# Minibinder design against Spiroplasma deoxycytidylate deaminase

The target was deoxycytidylate deaminase from Spiroplasma.

Target sequence: MTKHRDDFISWDEYFMAIAELNAMRSKDPQTQVGCVVVNNLNKIISSGYNGFPRGISNDDYPWERNSSDEFQNKYPYIVHAEMNAIVSSRDDLSGCDIYTTLFPCHQCTKVIIQAGIRHVYFGSNKYDGTPDNIAAKKMLTDVNITFSQKPPIKVKLIKNL

Starting binder: GVEEAEREMKKLIKLLKEKGVDVKELEEGMNKVIKLLREYPEKIEEVIDIDYKIDALGIILDFIQKGKLELAHDTLKGFLRHFYKKMKEKLSQ

In silico complex, binder last:
């Protein structure tokens, strides 16, 4: 009797790797974030990465982060990966899970809650302990949305192979 | 103020310890934070919004009161690390 192979990747590894691949699409020079939204059948329903809003040229808007003129920084204009994934979906996301390369900011946490997402899986939490990060944890906890860190996944594109 | 922030951090760690949580890492992180708060209290109050930090400690207290002890421990650990890092950044400017 032929047995299945045992060295296949897990669903968590698969979805985190796809989120990392999505992050590679981001043109942000400092922080690249990617995510995927997955239903209870392990089907990817939507994906996203951080960037400027649809219709805006990435050549025309600023990628700076430390300008004294806030309108010359990216922050007033940038859309986070989670926002992009959720807003672009044509499907109901209720009961879905989200896999993201970076713990969601407190604004994206609001959108995750309103979309009906039930589980948040994240790779990195580099803003851990900030008041906004703590506020995000409070909101998720208060509505019984679970969140857990997954082991980091590195994705390498081996071209000319 | 910085004195209130010190009292609130000590209170949270005491509560976690009383509930059986291993607080060794938290005490280590708190001691580093308190050392800077006591050494540069006026400068820290000038460059860091201490009231905002105290509000965040209030959220961690809420986690403890709801019995979310592991969450409270991990969140306080992150808070202490971030607070220390922020003070070091601001004091070097």
């Amino acid at each position: 009797m032929t047995k299945h192979r045992d060295d296949f990747i897990s669903w968590d590894e698969y979805f985190m790797a796809i989120a990392e691949l999505n992050a590679m699409r981001s043109k942000d020079p400092q922080t690249q974030v990617g995510c995927v939204v997955v239903n209870n059948l392990n089907k990817i329903i939507s994906s996203g990465y951080n960037g400027f809003p649809r219709g805006i040229s990435n050549d025309d808007y600023p990628w700076e982060r430390n300008s004294s003129d806030e309108f010359q920084n990216k922050y007033p204009y940038i859309v986070h990966a989670e926002m992009n994934a959720i807003v672009s979906s044509r499907d109901d996301l209720s009961g879905c899970d989200i896999y993201t390369t970076l713990f969601p900011c407190h604004q994206c946490t609001k959108v995750i809650i309103q979309a009906g997402i039930r589980h948040v899986y994240f790779g990195s939490n580099k803003y851990d302990g900030t008041p906004d990060n703590i506020a995000a944890k409070k909101m998720l906890t208060d509505v019984n949305i679970t969140f857990s860190q997954k082991p980091p996944i590195k994705v390498k594109l081996i071209k000319n192979l | 103020g910085v004195e209130e922030a010190e009292r609130e951090m000590k209170k949270l760690i005491k509560l976690l310890k009383e509930k059986g949580v291993d607080v060794k890492e938290l005490e280590e992180g708190m001691n580093k934070v308190i050392k800077l708060l006591r050494e540069y209290p006026e400068k820290i109050e000038e460059v860091i919004d201490i009231d905002y930090k105290i509000d965040a400690l209030g959220i961690i207290l809420d986690f403890i009161q709801k019995g979310k002890l592991e969450l409270a421990h991990d969140t306080l650990k992150g808070f202490l690390r971030h607070f220390y890092k922020k003070m070091k950044e601001k004091l070097s400017q």

All structures and binding effects here came from computational prediction, not measurement.

## Trial 1: Leu71 to Phe

Binder Leu71, in helix 5, packed against target Thr141 and Phe147. As a result of its replacement with Phe, predicted affinity fell sharply below that of the template (the best design so far, initially the starting binder). The variant had no reliable placement on the target. A rigid ring may have been too bulky for the space Leu filled.

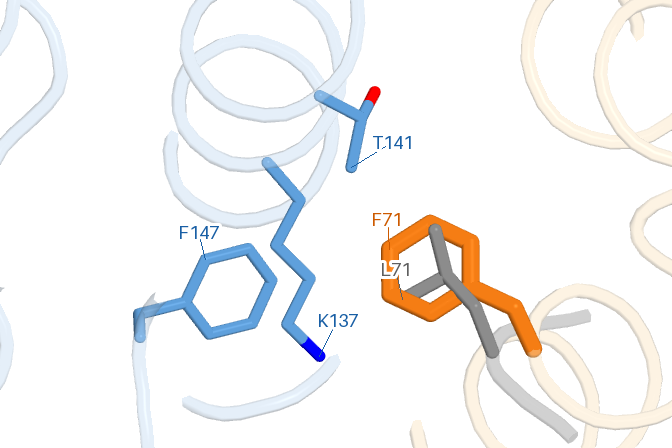
Leu71 to Phe near target Lys137, Thr141 and Phe147, with the old side chain gray, the new one orange and target residues blue. Dashes in these pictures mark polar contacts in a single prediction; the description keeps to bonds found in a majority of the models.

## Trial 2: Lys66 to Trp

Binder Lys66, in helix 4, formed a salt bridge with target Asp142 while lying near the similarly charged target Lys138. Once Trp was substituted, the binder was predicted to bind more loosely. Trp rested against target Thr141 and Asp142, and binder Asp62 no longer sat close to Asp142. The added packing and reduced repulsion apparently did not repay the lost salt bridge.

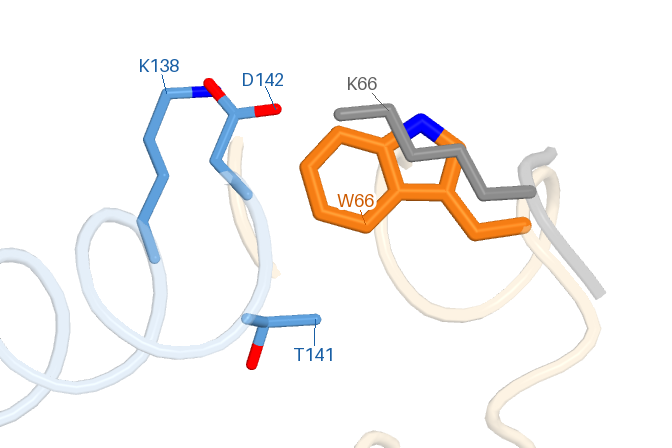
Lys66 to Trp beside target Lys138, Thr141 and Asp142.

## Trial 3: Ala56 to Ser, Asp62 to Glu, Thr75 to Tyr, Gly78 to Ile

In binder helix 4, Ala56 grazed target Ile134, and Asp62 paired with target Lys138 near Asp142. In helix 5, Thr75 packed against target Ile134, and Gly78 skimmed target Asp128 and Gly129.

With these four replacements, predicted affinity dropped far below the template's, and no trustworthy complex emerged. Crowding by Tyr and Ile was plausible, but the individual effects could not be separated.

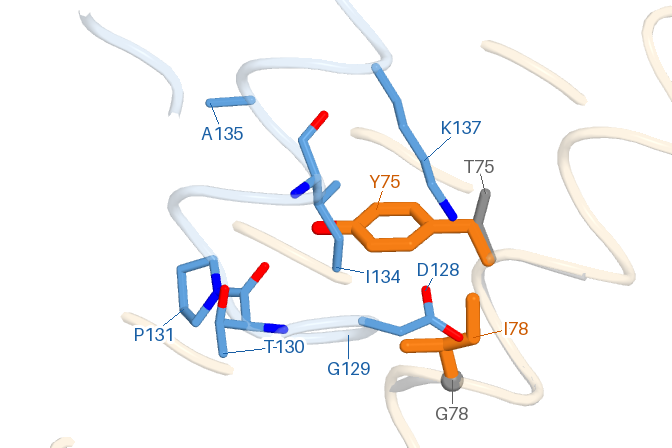
Thr75 to Tyr and Gly78 to Ile, laid onto the template's pose near target Asp128, Gly129 and Ile134.

## Trial 4: Tyr52 to Lys, Ile59 to Val, Leu71 to Tyr, Gly78 to Asn

Binder Tyr52, in helix 4, lay against target Pro131 and hydrogen-bonded to Asp132. Ile59, on the same helix, touched target Ile134 and Lys138. Leu71 met the target's Thr141 and Phe147, and Gly78 bordered its Asp128 and Gly129.

Applied together, the replacements were predicted to be very detrimental, leaving the binding mode uncertain. The set removed a ring from position 52, trimmed 59 and again made 71 aromatic, any of which could have contributed.

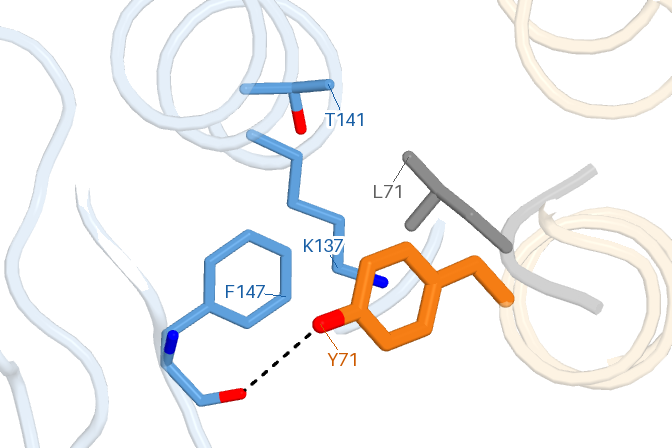
Leu71 to Tyr near target Lys137, Thr141 and Phe147.

## Trial 5: Ala56 to Arg

Binder Ala56 made only a glancing contact with target Ile134. As a result of the change to Arg, predicted affinity decreased. Arg nevertheless packed against target Pro131 and Ile134 and hydrogen-bonded to the Pro131 backbone. Those contacts did not explain the loss, though fitting a long, charged side chain beside a nonpolar patch may have been costly.

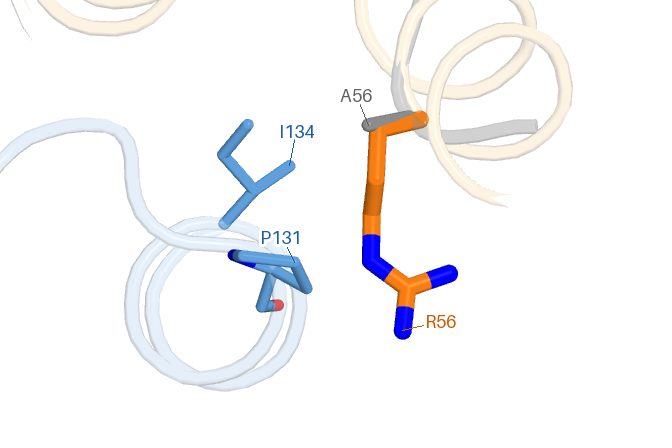
Ala56 to Arg beside target Pro131 and Ile134.

## Trial 6: Phe63 to Gly

Binder Phe63, in helix 4, lay across target Lys137, Lys138 and Thr141. Once Gly took its place, modelled binding was much looser, with no dependable pose. Lysine stems are nonpolar and make a good seat for a ring. Gly presumably gave up that packing and may also have loosened the helix.

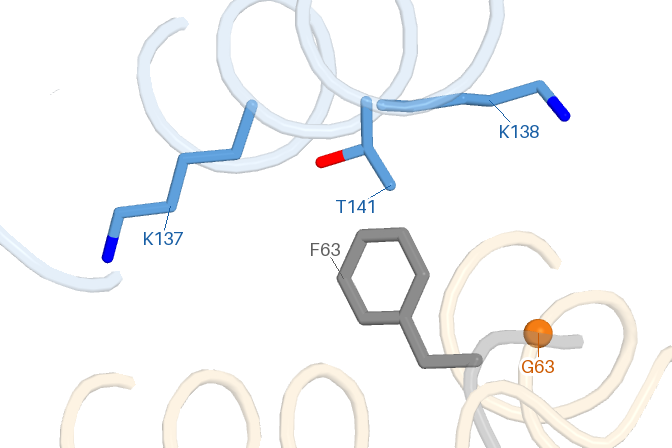
Phe63 to Gly opposite target Lys137, Lys138 and Thr141.

## Trial 7: Ile59 to Phe

Binder Ile59 sat against target Ile134 and Lys138. With Phe there, predicted affinity roughly matched the template's. The ring kept both contacts and reached target Ala135, while binder Ile60 also met Ile134. The site seemed to accept a larger hydrophobe without rewarding it, and the template kept Ile.

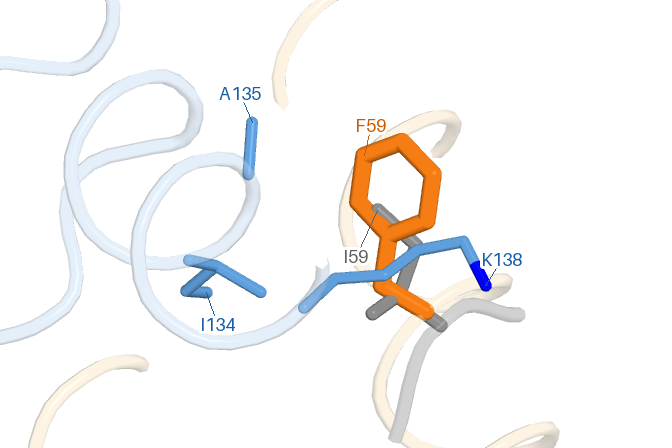
Ile59 to Phe against target Ile134, Ala135 and Lys138.

## Trial 8: Tyr52 to Arg, Phe63 to Asp, Thr75 to Leu, Gly78 to Lys

Binder Tyr52 engaged target Pro131 and Asp132, and Phe63 covered target Lys137, Lys138 and Thr141. Thr75 touched the target's Ile134, and Gly78 brushed its Asp128 and Gly129.

Applied to this binder, the set was predicted to be strongly detrimental, and no convincing pose was found. Each new charge had an opposite charge available on the target, but losing two aromatic contacts may have mattered more. No single replacement could be blamed.

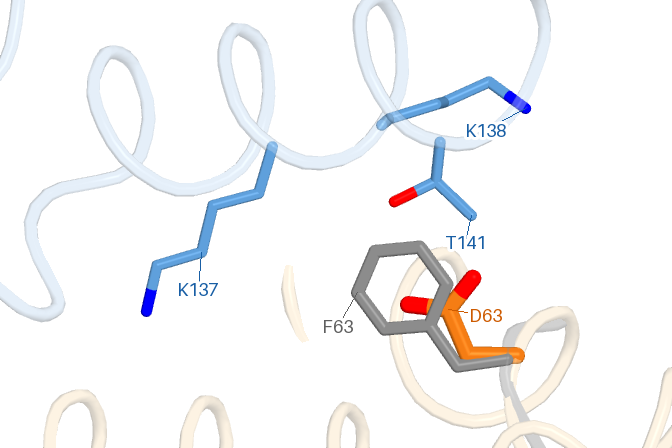
Phe63 to Asp, laid onto the template's pose by target Lys137, Lys138 and Thr141.

## Trial 9: Phe63 to Tyr

Binder Phe63 rested on target Lys137, Lys138 and Thr141. As a result of the change to Tyr, predicted affinity decreased, though less than with Gly. The pose was too uncertain to assign contacts. Keeping a ring was apparently not enough, perhaps because the hydroxyl lacked room or a hydrogen-bond partner.

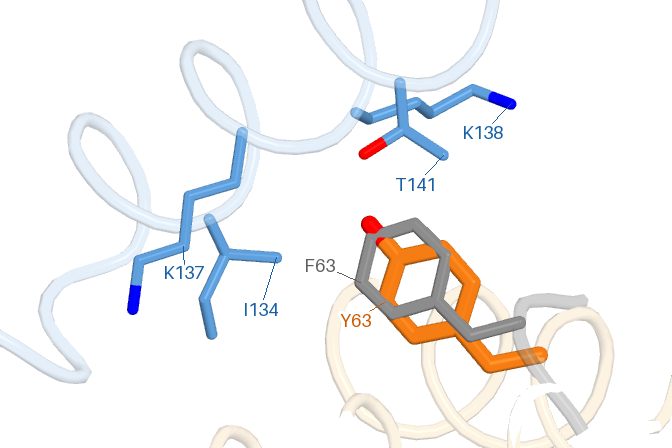
Phe63 to Tyr near target Ile134, Lys137, Lys138 and Thr141.

## Trial 10: His82 to Asn

Binder His82, in helix 5, packed against target loop residues Gly129 and Thr130. Once Asn was introduced, the binder was predicted to bind more tightly, and this variant became the template. Asn touched the same two residues, so the contacts left the gain unexplained. A smaller polar group may have sat more comfortably against the loop in this design.

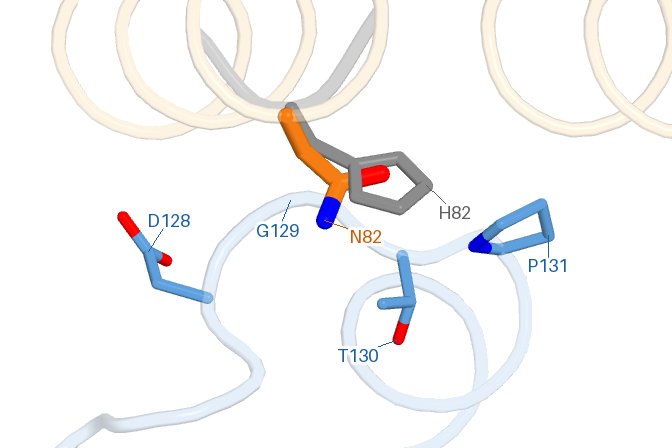
His82 to Asn beside the target loop from Asp128 to Pro131.

## Trial 11: Tyr52 to Phe, Ile59 to Leu, Thr75 to Gln, Gly78 to Tyr

Binder Tyr52 contacted target Pro131 and Asp132, and Ile59 contacted target Ile134 and Lys138. Thr75 also met Ile134, while Gly78 lay by target Asp128 and Gly129.

With all four replaced, predicted affinity fell far below the new template's, and the binder had no well-supported placement. Phe52 could not make Tyr's hydrogen bond, and Tyr78 may have crowded the loop, but neither was tested alone.

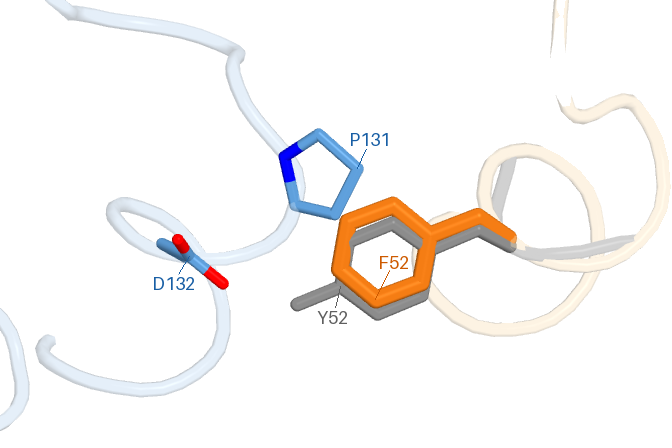
Tyr52 to Phe, laid onto the template's pose by target Pro131 and Asp132.

## Trial 12: Ala56 to Phe

In the current template, binder Ala56 packed against target Pro131. Applied here, Phe was predicted to be highly detrimental, and no reliable complex formed. Together with the Arg result, this suggested limited room: flexible Arg could bend aside at some cost, whereas a rigid ring probably could not.

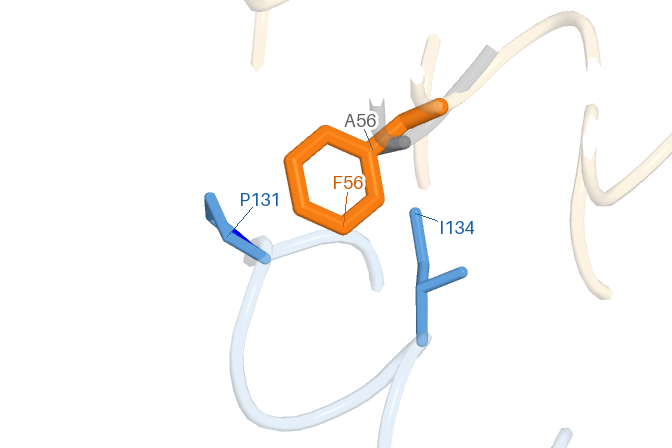
Ala56 to Phe near target Pro131 and Ile134.

## Trial 13: Ile59 to Gln

Binder Ile59 packed against target Ile134 and Lys138. As a result of its replacement with Gln, predicted affinity dropped steeply, and the pose became uncertain. Since Phe had been tolerated, polarity was a likelier problem than size. An amide against Ile134 would shed water with little chance of replacing its hydrogen bonds.

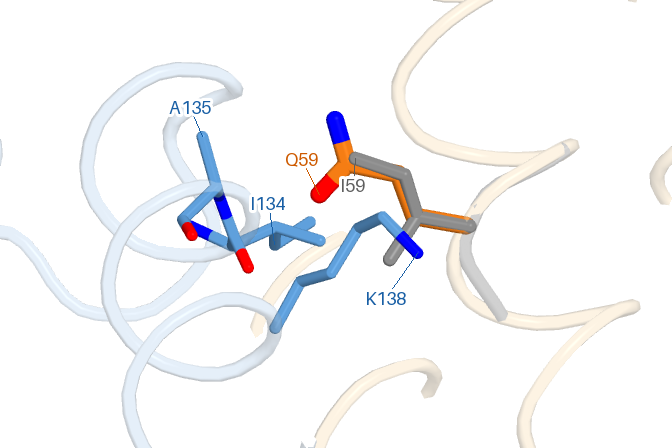
Ile59 to Gln, laid onto the template's pose near target Ile134, Ala135 and Lys138.

## Trial 14: Lys53 to Tyr

Binder Lys53, in helix 4, only just reached target Pro131. Once Tyr was substituted, modelled binding tightened, and the variant became the template, retaining Asn82. Tyr53 packed against Pro131, as binder Tyr52 did. Aromatic faces pair well with proline rings, which probably accounted for the gain.

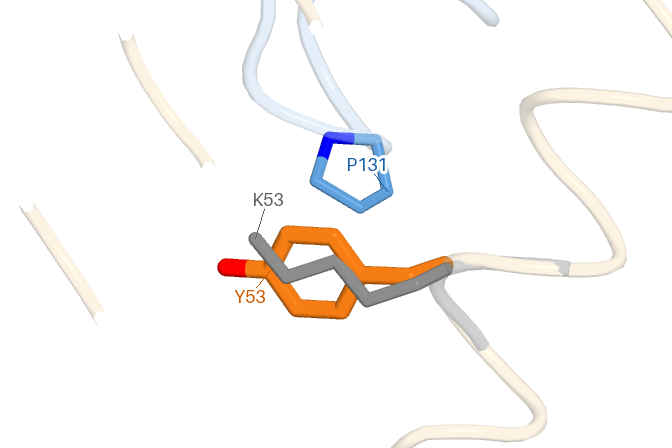
Lys53 to Tyr beside target Pro131.

## Trial 15: Asp51 to Glu, Asp62 to Glu, Gly78 to Ala, Asn82 to His

Binder Asp51, in helix 4, had no persistent target contact, while Asp62 formed a salt bridge with target Lys138 near Asp142. Gly78 skimmed the target's Asp128 and Gly129, and Asn82 touched its Gly129 and Thr130.

With these replacements, predicted affinity rose above the template's, and all four were kept. Ala78 now packed against target Asp128. Glu51 still had no steady partner, while Glu62 and the restored His82 kept their predecessors' contacts. Ala may have filled a small gap, and Ala and Glu favor helices more than Gly and Asp do. No replacement could be credited individually, and the reversal at 82 might have helped or merely been outweighed.

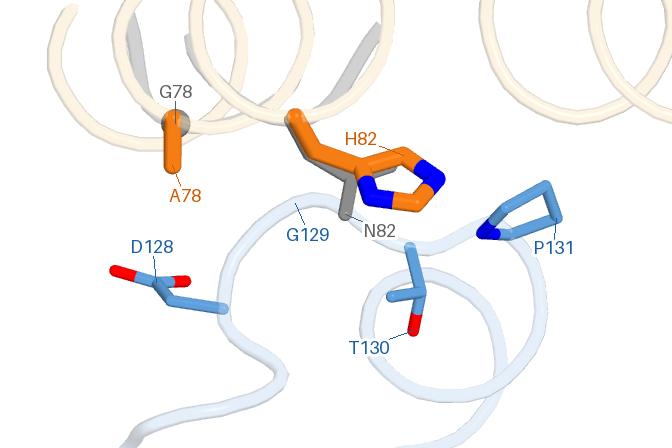
Asn82 to His and Gly78 to Ala beside target Asp128, Gly129, Thr130 and Pro131.

## The best design and what the predictions favored

The trial 15 variant was the best overall, with a confidently modelled interface and far better predicted binding than the start. It differed from the starting binder by Glu51, Tyr53, Glu62 and Ala78.

Final binder: GVEEAEREMKKLIKLLKEKGVDVKELEEGMNKVIKLLREYPEKIEEVIDIEYYIDALGIILEFIQKGKLELAHDTLKAFLRHFYKKMKEKLSQ

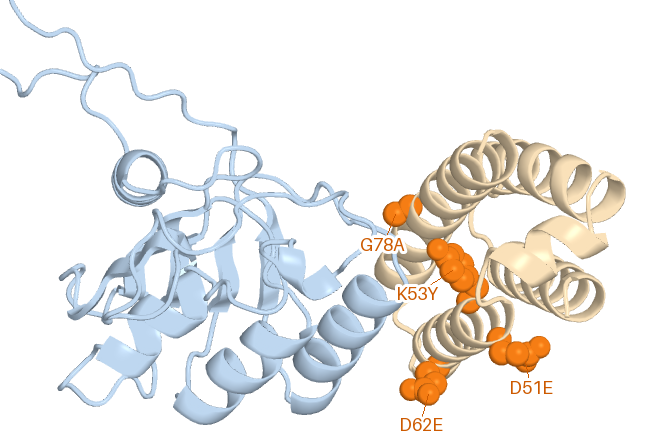
The whole final complex, with the target pale blue, the binder pale orange and side chains that differ from the start as orange spheres.

The predictions favored closely fitted, mostly nonpolar packing along one target helix. Binder Tyr52 and Tyr53 covered target Pro131, with Tyr52 also hydrogen-bonding to Asp132. Binder Ala56, Ile59, Ile60, Thr75 and Phe79 surrounded target Ile134, where position 56 did best small and 59 accepted either Ile or Phe. Farther along, binder Phe63 lay on target Lys137 and Lys138, Lys68 on Thr141, and Leu71 on Phe147.

The best design also paired an acid at binder position 62 with target Lys138, and Lys66 with target Asp142. Against the target's Asp128 to Thr130 loop, it placed compact Ala78 and polar His82, a position where Asn also served.

The predictions argued against bulk at 56, a polar amide at 59, Gly or Tyr at 63, Trp at 66 and Phe at 71. Larger residues at 75 and 78, beyond Ala at the latter, and replacements of Tyr52 appeared only in poorly performing combinations, so they remained suspect without being individually ruled out.